# Changing a minibinder against a winged helix-turn-helix protein

The target is a winged helix-turn-helix domain-containing protein from Pseudomonadota.

Target sequence: MAATGFRFEGFHLDPGNRRLTCNGAPVELNARYLDALLLLVREPGQLVPKDRFMGEVWRGIPVTDEALTQCIRTLRRQLGDDATSPRFIETVPKHGYRFIAAVRPEHQNTHPSPLAGLL

Starting binder sequence: SSLSEEELEREIENFEALMDRFFDQLDNELMELYQRGDASSEELEDIVRRYKRGSRYYNEFMARAERRQ

Predicted starting complex, target first:
């Protein structure tokens, strides 16, 4: 079942609306950086290799490792993360990155209603 | 002193925000070139060089800032 959103710590990532919030307040990210975050949170605990970012975020454009490094730097800043003691994004040297916070995926049920608790 | 620490922290935050804007703009320029469909190898190489120079500049700044902490 495909998730309609992701929650981790005080953050909520909504792919359908292309929105990241922290405790309800919007967090600004450009389109590629939002896609990089989505790639990470969809596979928590799993290595995401550099080539997956190049293919899925930059559409196969042969950007440099520096472009990905700066993308991750911005993501860490917006998440309040620290590369040397990470809470969200762990660097796997030479290979890529891993999302290490607990992620709670959301799934859209058929319209939630006041009567849902009677089921 | 605590004032010196606050000044350094503000300086680092201002620099981080500047670098965010720099790399965001550079990423936008890259995507615009790609969308044109006719970007030359020289144009793409220029963007790569600017990424490398910006990253070197960032690392140098942060290394100096860390020594001041």
């Amino acid at each position: 079942m495909a998730a309609t959103g992701f929650r981790f710590e005080g953050f909520h990532l909504d792919p359908g609306n292309r929105r990241l919030t922290c405790n309800g307040a919007p967090v600004e990210l450009n389109a590629r950086y939002l896609d990089a975050l989505l790639l990470l949170v969809r596979e928590p605990g799993q290595l995401v290799p550099k080539d997956r970012f190049m293919g899925e975020v930059w559409r196969g454009i042969p950007v440099t490792d520096e472009a990905l490094t700066q993308c991750i730097r911005t993501l860490r800043r917006q998440l309040g993360d620290d590369a040397t003691s990470p809470r969200f994004i762990e660097t796997v040297p030479k290979h890529g990155y891993r999302f290490i916070a607990a992620v709670r995926p959301e799934h859209q049920n058929t319209h939630p209603s006041p009567l849902a608790g009677l089921l | 002193s605590s004032l010196s620490e606050e000044e350094l922290e503000r300086e680092i935050e201002n620099f981080e925000a500047l670098m965010d804007r720099f790399f965001d703009q550079l990423d936008n320029e890259l995507m615009e070139l790609y969308q044109r469909g006719d970007a030359s190898s020289e144009e793409l190489e220029d963007i790569v060089r600017r990424y490398k120079r910006g990253s070197r500049y960032y690392n140098e700044f942060m290394a100096r800032a860390e020594r001041r902490q």

All structures and effects on binding described here are computed predictions, not measurements.

## Glu16Leu/Ala17Asp/Asn28Asp/Lys52Arg

Which way does affinity for the target move with Glu16Leu/Ala17Asp/Asn28Asp/Lys52Arg?

Sharply downward, by prediction, so the starting binder remains the template, the design on which changes are made. In its first helix, Glu16 forms a salt bridge with target Arg73, and Asn28 hydrogen-bonds to target Arg32. Both are replaced, but the variant cannot be placed reliably, leaving the cause unclear.

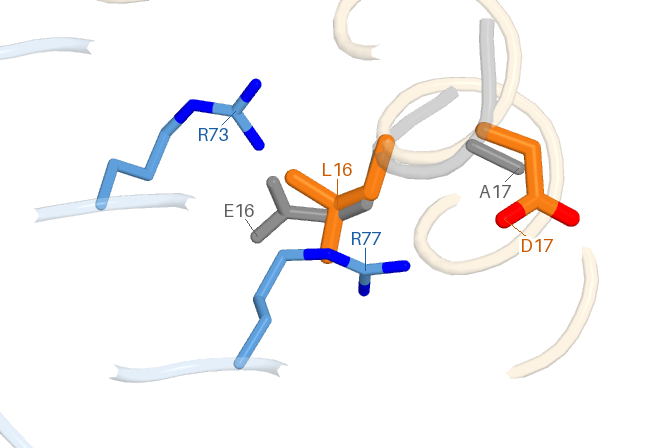
Glu16Leu and Ala17Asp laid onto the template's pose by target Arg73 and Arg77, with old side chains gray, new ones orange and target residues blue. Only one of the repeated predictions is pictured each time, with dashes for its possible hydrogen bonds; only those that persist from model to model count as bonds in the text.

## Glu16Asp/Tyr51Lys/Lys52Arg

Does Glu16Asp/Tyr51Lys/Lys52Arg strengthen the binder's hold?

No, predicted binding gets far weaker, with no dependable pose. Aspartate shortens the acid reaching target Arg73, while lysine puts a charge where the second helix's Tyr51 rests against target Ala67. Either could contribute.

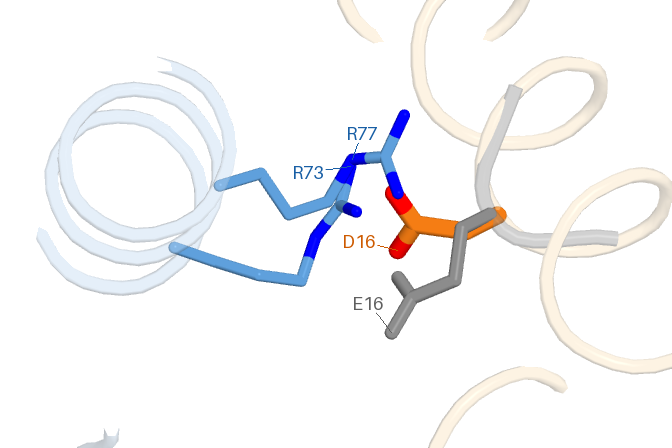
Glu16Asp laid onto the template's pose, with target Arg73 and Arg77.

## Ala17Asp

If Ala17Asp alone went into the binder, would the complex be more or less stable?

Less stable, as modelled. Binder Ala17 only grazes target Arg77. Instead of pairing with that arginine, the aspartate hydrogen-bonds to target Asn30, and the binder sits differently. The template stays.

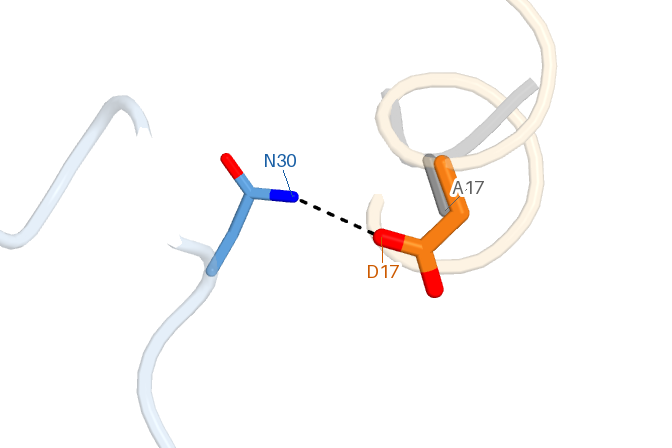
Ala17Asp near target Asn30, with the old binder laid onto the new pose.

## Glu16Leu/Leu44Tyr/Val48Asn/Lys52Arg

Could you tell me whether Glu16Leu/Leu44Tyr/Val48Asn/Lys52Arg is expected to keep, gain or lose binding?

It is expected to gain binding, and becomes the template. In the binder's second helix, Leu44 has no steady contact, whereas Tyr44 lies against Ile61 and Pro62 in a target loop. Asn48 keeps valine's contact with target Thr64, adds Val63, and hydrogen-bonds to the backbone of Pro62 and Thr64.

Binder Leu16 still touches target Arg77, and binder Arg52 target Glu66, but positions 16 and 20 lose their salt bridges to target Arg73. A better grip on the loop plausibly outweighs this, though no change is isolated.

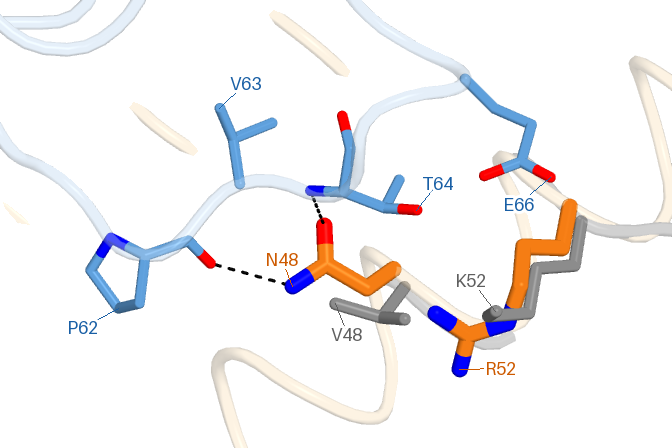
Val48Asn and Lys52Arg with target Pro62, Val63, Thr64 and Glu66.

## Leu16Ala/Tyr44Leu/Asn48Gln

Could you help me understand how Leu16Ala/Tyr44Leu/Asn48Gln affects recognition of the target?

Predicted recognition suffers badly, and no reliable pose emerges. Alanine offers target Arg77 less surface, leucine removes the ring lying against the target loop, and glutamine may be too long to reproduce asparagine's bonds to the loop backbone.

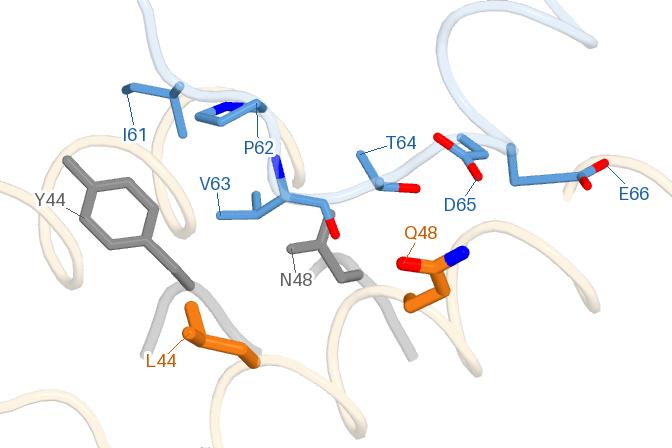
Asn48Gln and Tyr44Leu beside target residues Ile61 through Glu66.

## Ala17Asp beside Leu16

If Ala17Asp were made on the present template, would you call the result a stronger or weaker binder?

Stronger, by prediction, and it is carried forward. Binder Ala17 has no steady partner here, but Asp17 forms a salt bridge with target Arg77, as does binder Glu13. The same change hurts the starting binder, so context matters; perhaps replacing the neighbouring Glu16 leaves room for another negative charge.

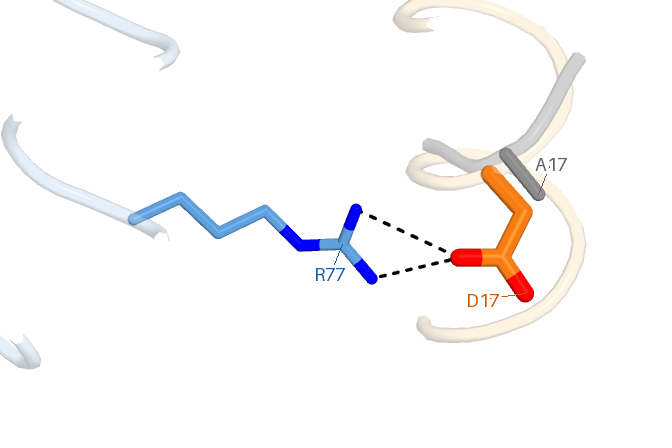
Ala17Asp with target Arg77.

## Leu16Asp/Ser55Tyr/Asn59Ala

In which direction does affinity move with Leu16Asp/Ser55Tyr/Asn59Ala?

Steeply downward in the model, even though binder Asp16 forms salt bridges with target Arg73 and Arg77. The small Ser55 of the second helix hydrogen-bonds to target Glu66 and Gln70; tyrosine trades those bonds for packing against Glu66 and Thr69, which may be costly. Alanine at 59 gives up only a faint contact with target Arg73.

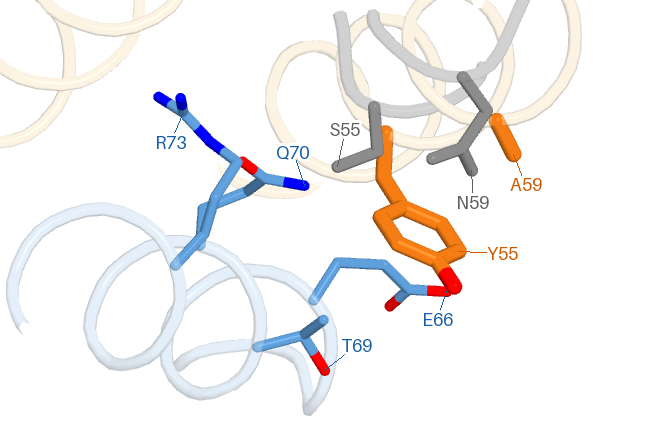
Ser55Tyr and Asn59Ala with target Glu66, Thr69, Gln70 and Arg73.

## Asp24Ile/Leu30Ile/Met31Ser/Tyr51Asn

Does Asp24Ile/Leu30Ile/Met31Ser/Tyr51Asn tighten the binder's grip?

No, computed binding is much weaker and the pose is uncertain. Isoleucine's side chain cannot replace Asp24's hydrogen bond to target Asn30. Small polar residues probably also sacrifice packing: Met31's against target Arg32 and Ile61, and Tyr51's against target Val63, Thr64, Glu66 and Ala67.

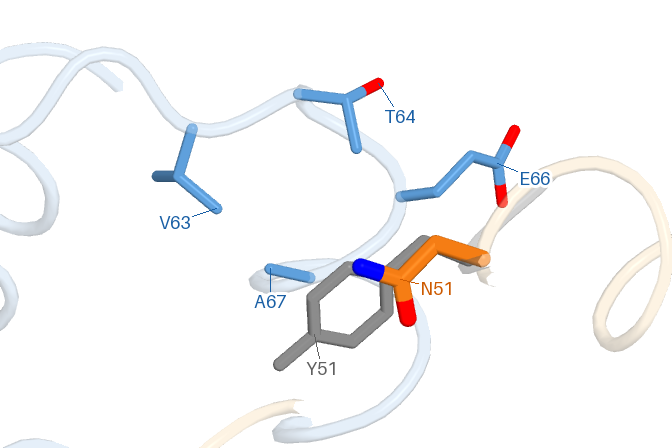
Tyr51Asn laid onto the template's pose, with target Val63, Thr64, Glu66 and Ala67.

## Asp27Tyr/Tyr34Val/Tyr51Phe/Tyr58Gln

Would the complex be more or less stable with Asp27Tyr/Tyr34Val/Tyr51Phe/Tyr58Gln?

Far less stable, by prediction. The binder loses the acid that pairs with target Arg32, along with the rings at 34 and 58 that meet target Ile61 and Arg73. Without a trustworthy pose, the contacts cannot show which loss matters.

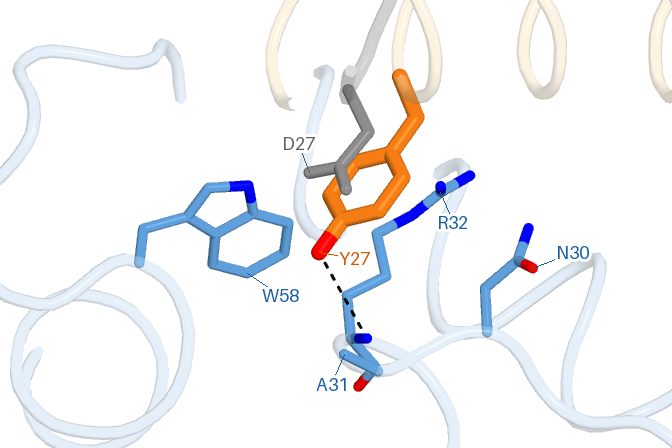
Asp27Tyr with target Asn30, Ala31, Arg32 and Trp58.

## Tyr34Ile

May I ask whether the Tyr34Ile variant should keep, gain or lose binding?

It is predicted to lose binding. Isoleucine still touches target Ile61, but its first-helix neighbours Leu30 and Met31 no longer do. The larger tyrosine may help hold this hydrophobic cluster together.

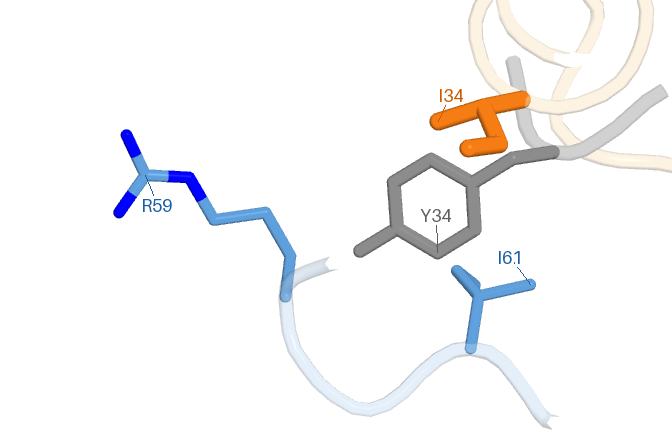
Tyr34Ile with target Arg59 and Ile61.

## Asp27Met/Tyr44Leu/Asn48Arg

What, I wonder, does Asp27Met/Tyr44Leu/Asn48Arg do to recognition?

Modelled recognition suffers greatly. The binder adopts another pose, in which none of the new residues has a steady partner. Asp27's salt bridge to target Arg32 disappears along with the loop contacts of Tyr44 and Asn48, suggesting that these binder residues, as a group, help set the orientation.

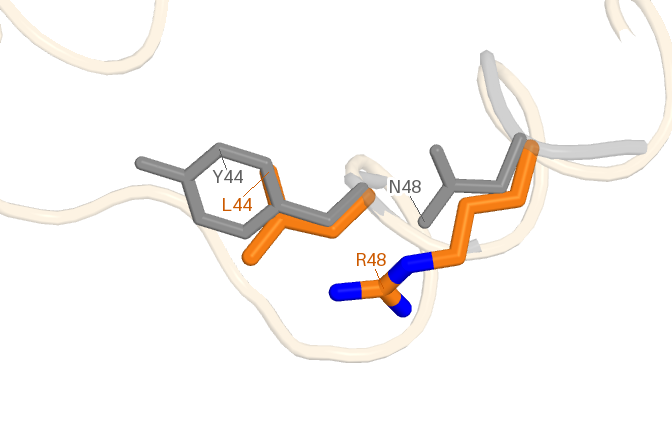
Asn48Arg and Tyr44Leu, with the old binder laid onto the new pose and no target residue near enough to draw.

## Asp20Leu/Tyr34Asp/Asn59Gln

Would Asp20Leu/Tyr34Asp/Asn59Gln make a stronger or weaker binder?

A much weaker one in the prediction, which settles on no clear pose. Leucine cannot keep Asp20's salt bridge to target Arg77, and aspartate at 34 would put a charge against the target's hydrophobic Ile61. Both look like poor matches.

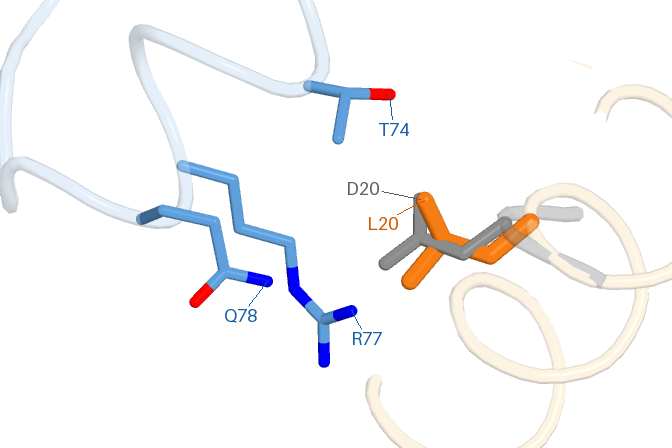
Asp20Leu laid onto the template's pose, with target Thr74, Arg77 and Gln78.

## Tyr44Lys

Where does affinity go with Tyr44Lys?

Downward, as computed. Lysine does not keep the ring's packing against target Ile61 and Pro62, and binder Asn48 loses its bonds to the backbone of target Pro62 and Thr64. Tyrosine thus appears to steady the loop for its neighbour as well as touching it.

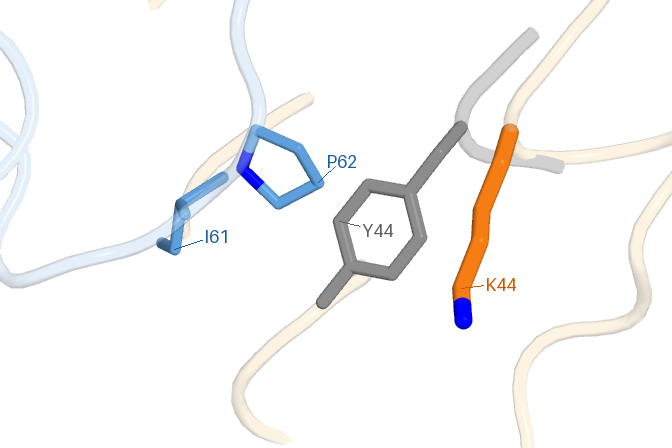
Tyr44Lys with target Ile61 and Pro62.

## Glu13Asp/Tyr34Pro/Asn48Asp

Does Glu13Asp/Tyr34Pro/Asn48Asp strengthen binding?

No, predicted binding weakens. The shorter Asp13 exchanges a salt bridge with target Arg77 for a backbone hydrogen bond. Binder Asp48 bonds to target Thr64 but loses asparagine's bonds to the loop backbone, perhaps because its side chain lacks a hydrogen-bond donor. Pro34 still meets target Ile61, though it may strain the binder's helix.

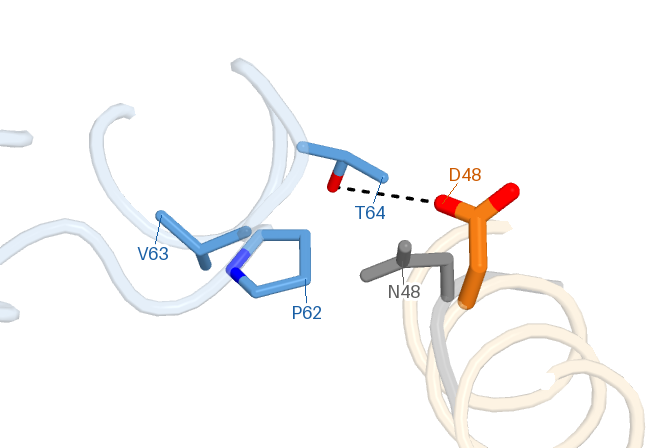
Asn48Asp with target Pro62, Val63 and Thr64.

## Glu13Leu

If Glu13Leu went in, would the complex be more or less stable?

Less stable, in the model. Leucine only brushes target Arg77, where glutamate forms a salt bridge, and binder Asp17 loses its own bridge to that arginine. The two first-helix acids seem to work together.

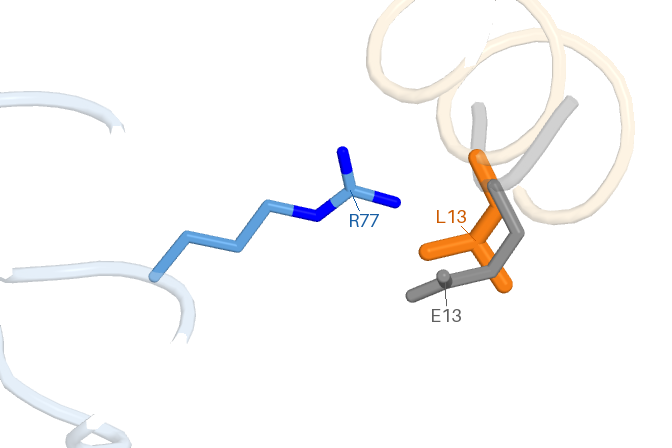
Glu13Leu with target Arg77.

## Asp24Ser/Asp27Val/Met31Pro/Tyr34Pro

Is Asp24Ser/Asp27Val/Met31Pro/Tyr34Pro expected to keep, gain or lose binding?

A heavy loss is expected, with no convincing placement on the target. Valine removes the charge paired with target Arg32, and two prolines probably distort the stretch of the first helix facing target Arg32 and Ile61.

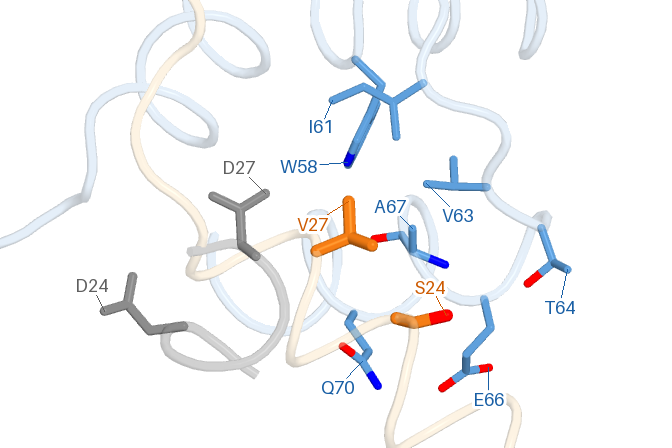
Asp27Val and Asp24Ser with target residues including Trp58, Ile61, Glu66 and Gln70.

## Leu16Lys/Phe23Tyr/Leu30Ala/Tyr44Phe

Could you explain the effect of Leu16Lys/Phe23Tyr/Leu30Ala/Tyr44Phe on recognition?

It suffers severely, by prediction, and the pose is unresolved. Lysine may be repelled by target Arg77, while alanine trims the leucine touching target Ile61 and Val63. The effects of adding a hydroxyl at 23, near target Gln70, and removing one at 44 cannot be separated out.

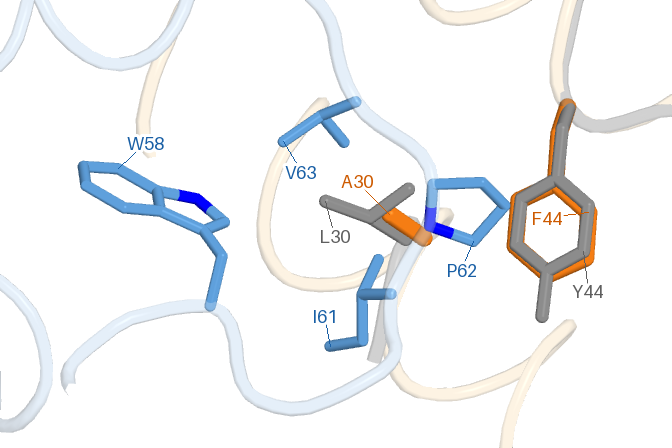
Tyr44Phe and Leu30Ala with target Trp58, Ile61, Pro62 and Val63.

## Glu13Pro/Asn48Asp/Tyr58Trp

With Glu13Pro/Asn48Asp/Tyr58Trp, would you call the binder stronger or weaker?

Far weaker, as modelled, and it cannot be positioned with confidence. Proline removes an acid facing target Arg77, aspartate replaces the amide bonded to the target loop, and tryptophan adds bulk beside target Arg73. Any of these might be responsible.

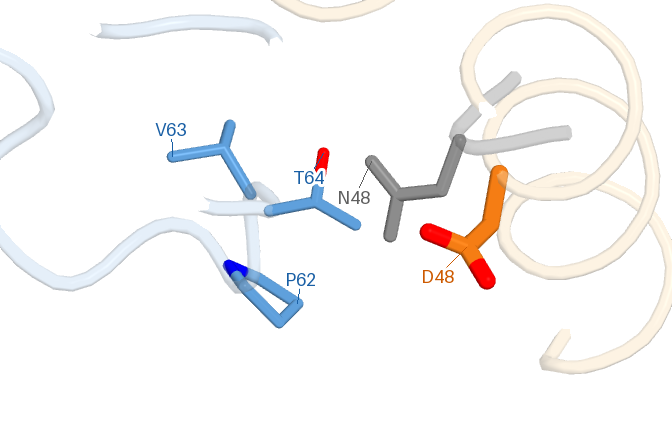
Asn48Asp beside target Pro62, Val63 and Thr64.

## Asp24Ser/Met31Phe/Tyr51Ile

Which way does affinity move with Asp24Ser/Met31Phe/Tyr51Ile?

Upward, by prediction, making this variant the template. Binder Ser24 keeps a hydrogen bond to target Asn30 and adds a backbone one. Phe31, like methionine, lies against target Arg32 and Ile61, while Ile51 retains only target Glu66 among tyrosine's partners.

Binder Asp27 gains contacts with target Asn30 and Tyr33, and binder Asn28 bonds to target Arg32, although binder Leu30 leaves the target loop. A closer fit around target Asn30 and Arg32 may explain the gain, but no single change can be credited.

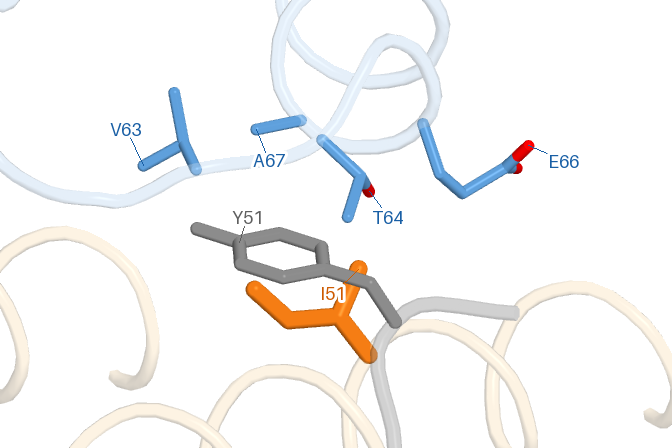
Tyr51Ile with target Val63, Thr64, Glu66 and Ala67.

## The final design

The best design carries Glu16Leu/Ala17Asp/Asp24Ser/Met31Phe/Leu44Tyr/Val48Asn/Tyr51Ile/Lys52Arg. It is predicted to bind far better than the starting binder, and its interface is modelled with confidence.

Final sequence: SSLSEEELEREIENFLDLMDRFFSQLDNELFELYQRGDASSEEYEDINRRIRRGSRYYNEFMARAERRQ

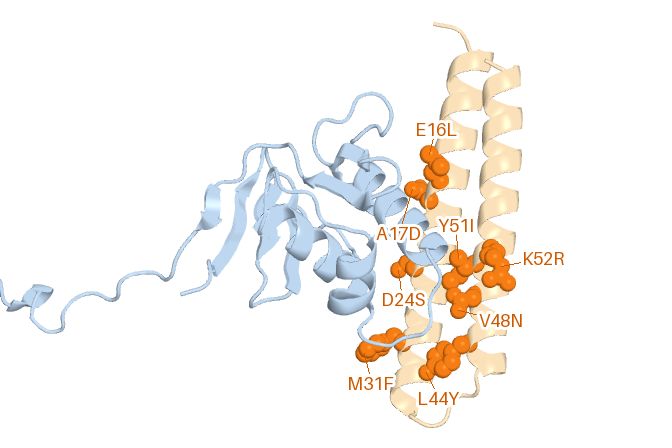
The final complex, with the target pale blue, the binder pale orange and side chains that differ from the start as orange spheres.

## What does this target want from a binder?

On the binder's first helix, the predictions favor acids facing the target's arginines: Glu13, Asp17 and Asp20 around target Arg77, with Asp20 also reaching Arg73, and Asp27 against target Arg32. Placement matters more than total charge, since Asp17 helps only in the template that includes Leu16. Further along, they favor a hydrogen-bonding residue at 24 for target Asn30 and large side chains, here aromatic, at 31 and 34 around target Ile61.

On the second helix, they favor Tyr44 against target Pro62 and Asn48 bonded to the loop backbone. The best design also keeps the small, polar Ser55 by target Glu66 and Gln70, and accepts isoleucine at 51.

Single changes argue against removing the acid at 13 or the rings at 34 and 44. Combined changes argue, less directly, against prolines in the first helix, losing the acids at 20 or 27, replacing Asn48, and putting lysine or asparagine at 51.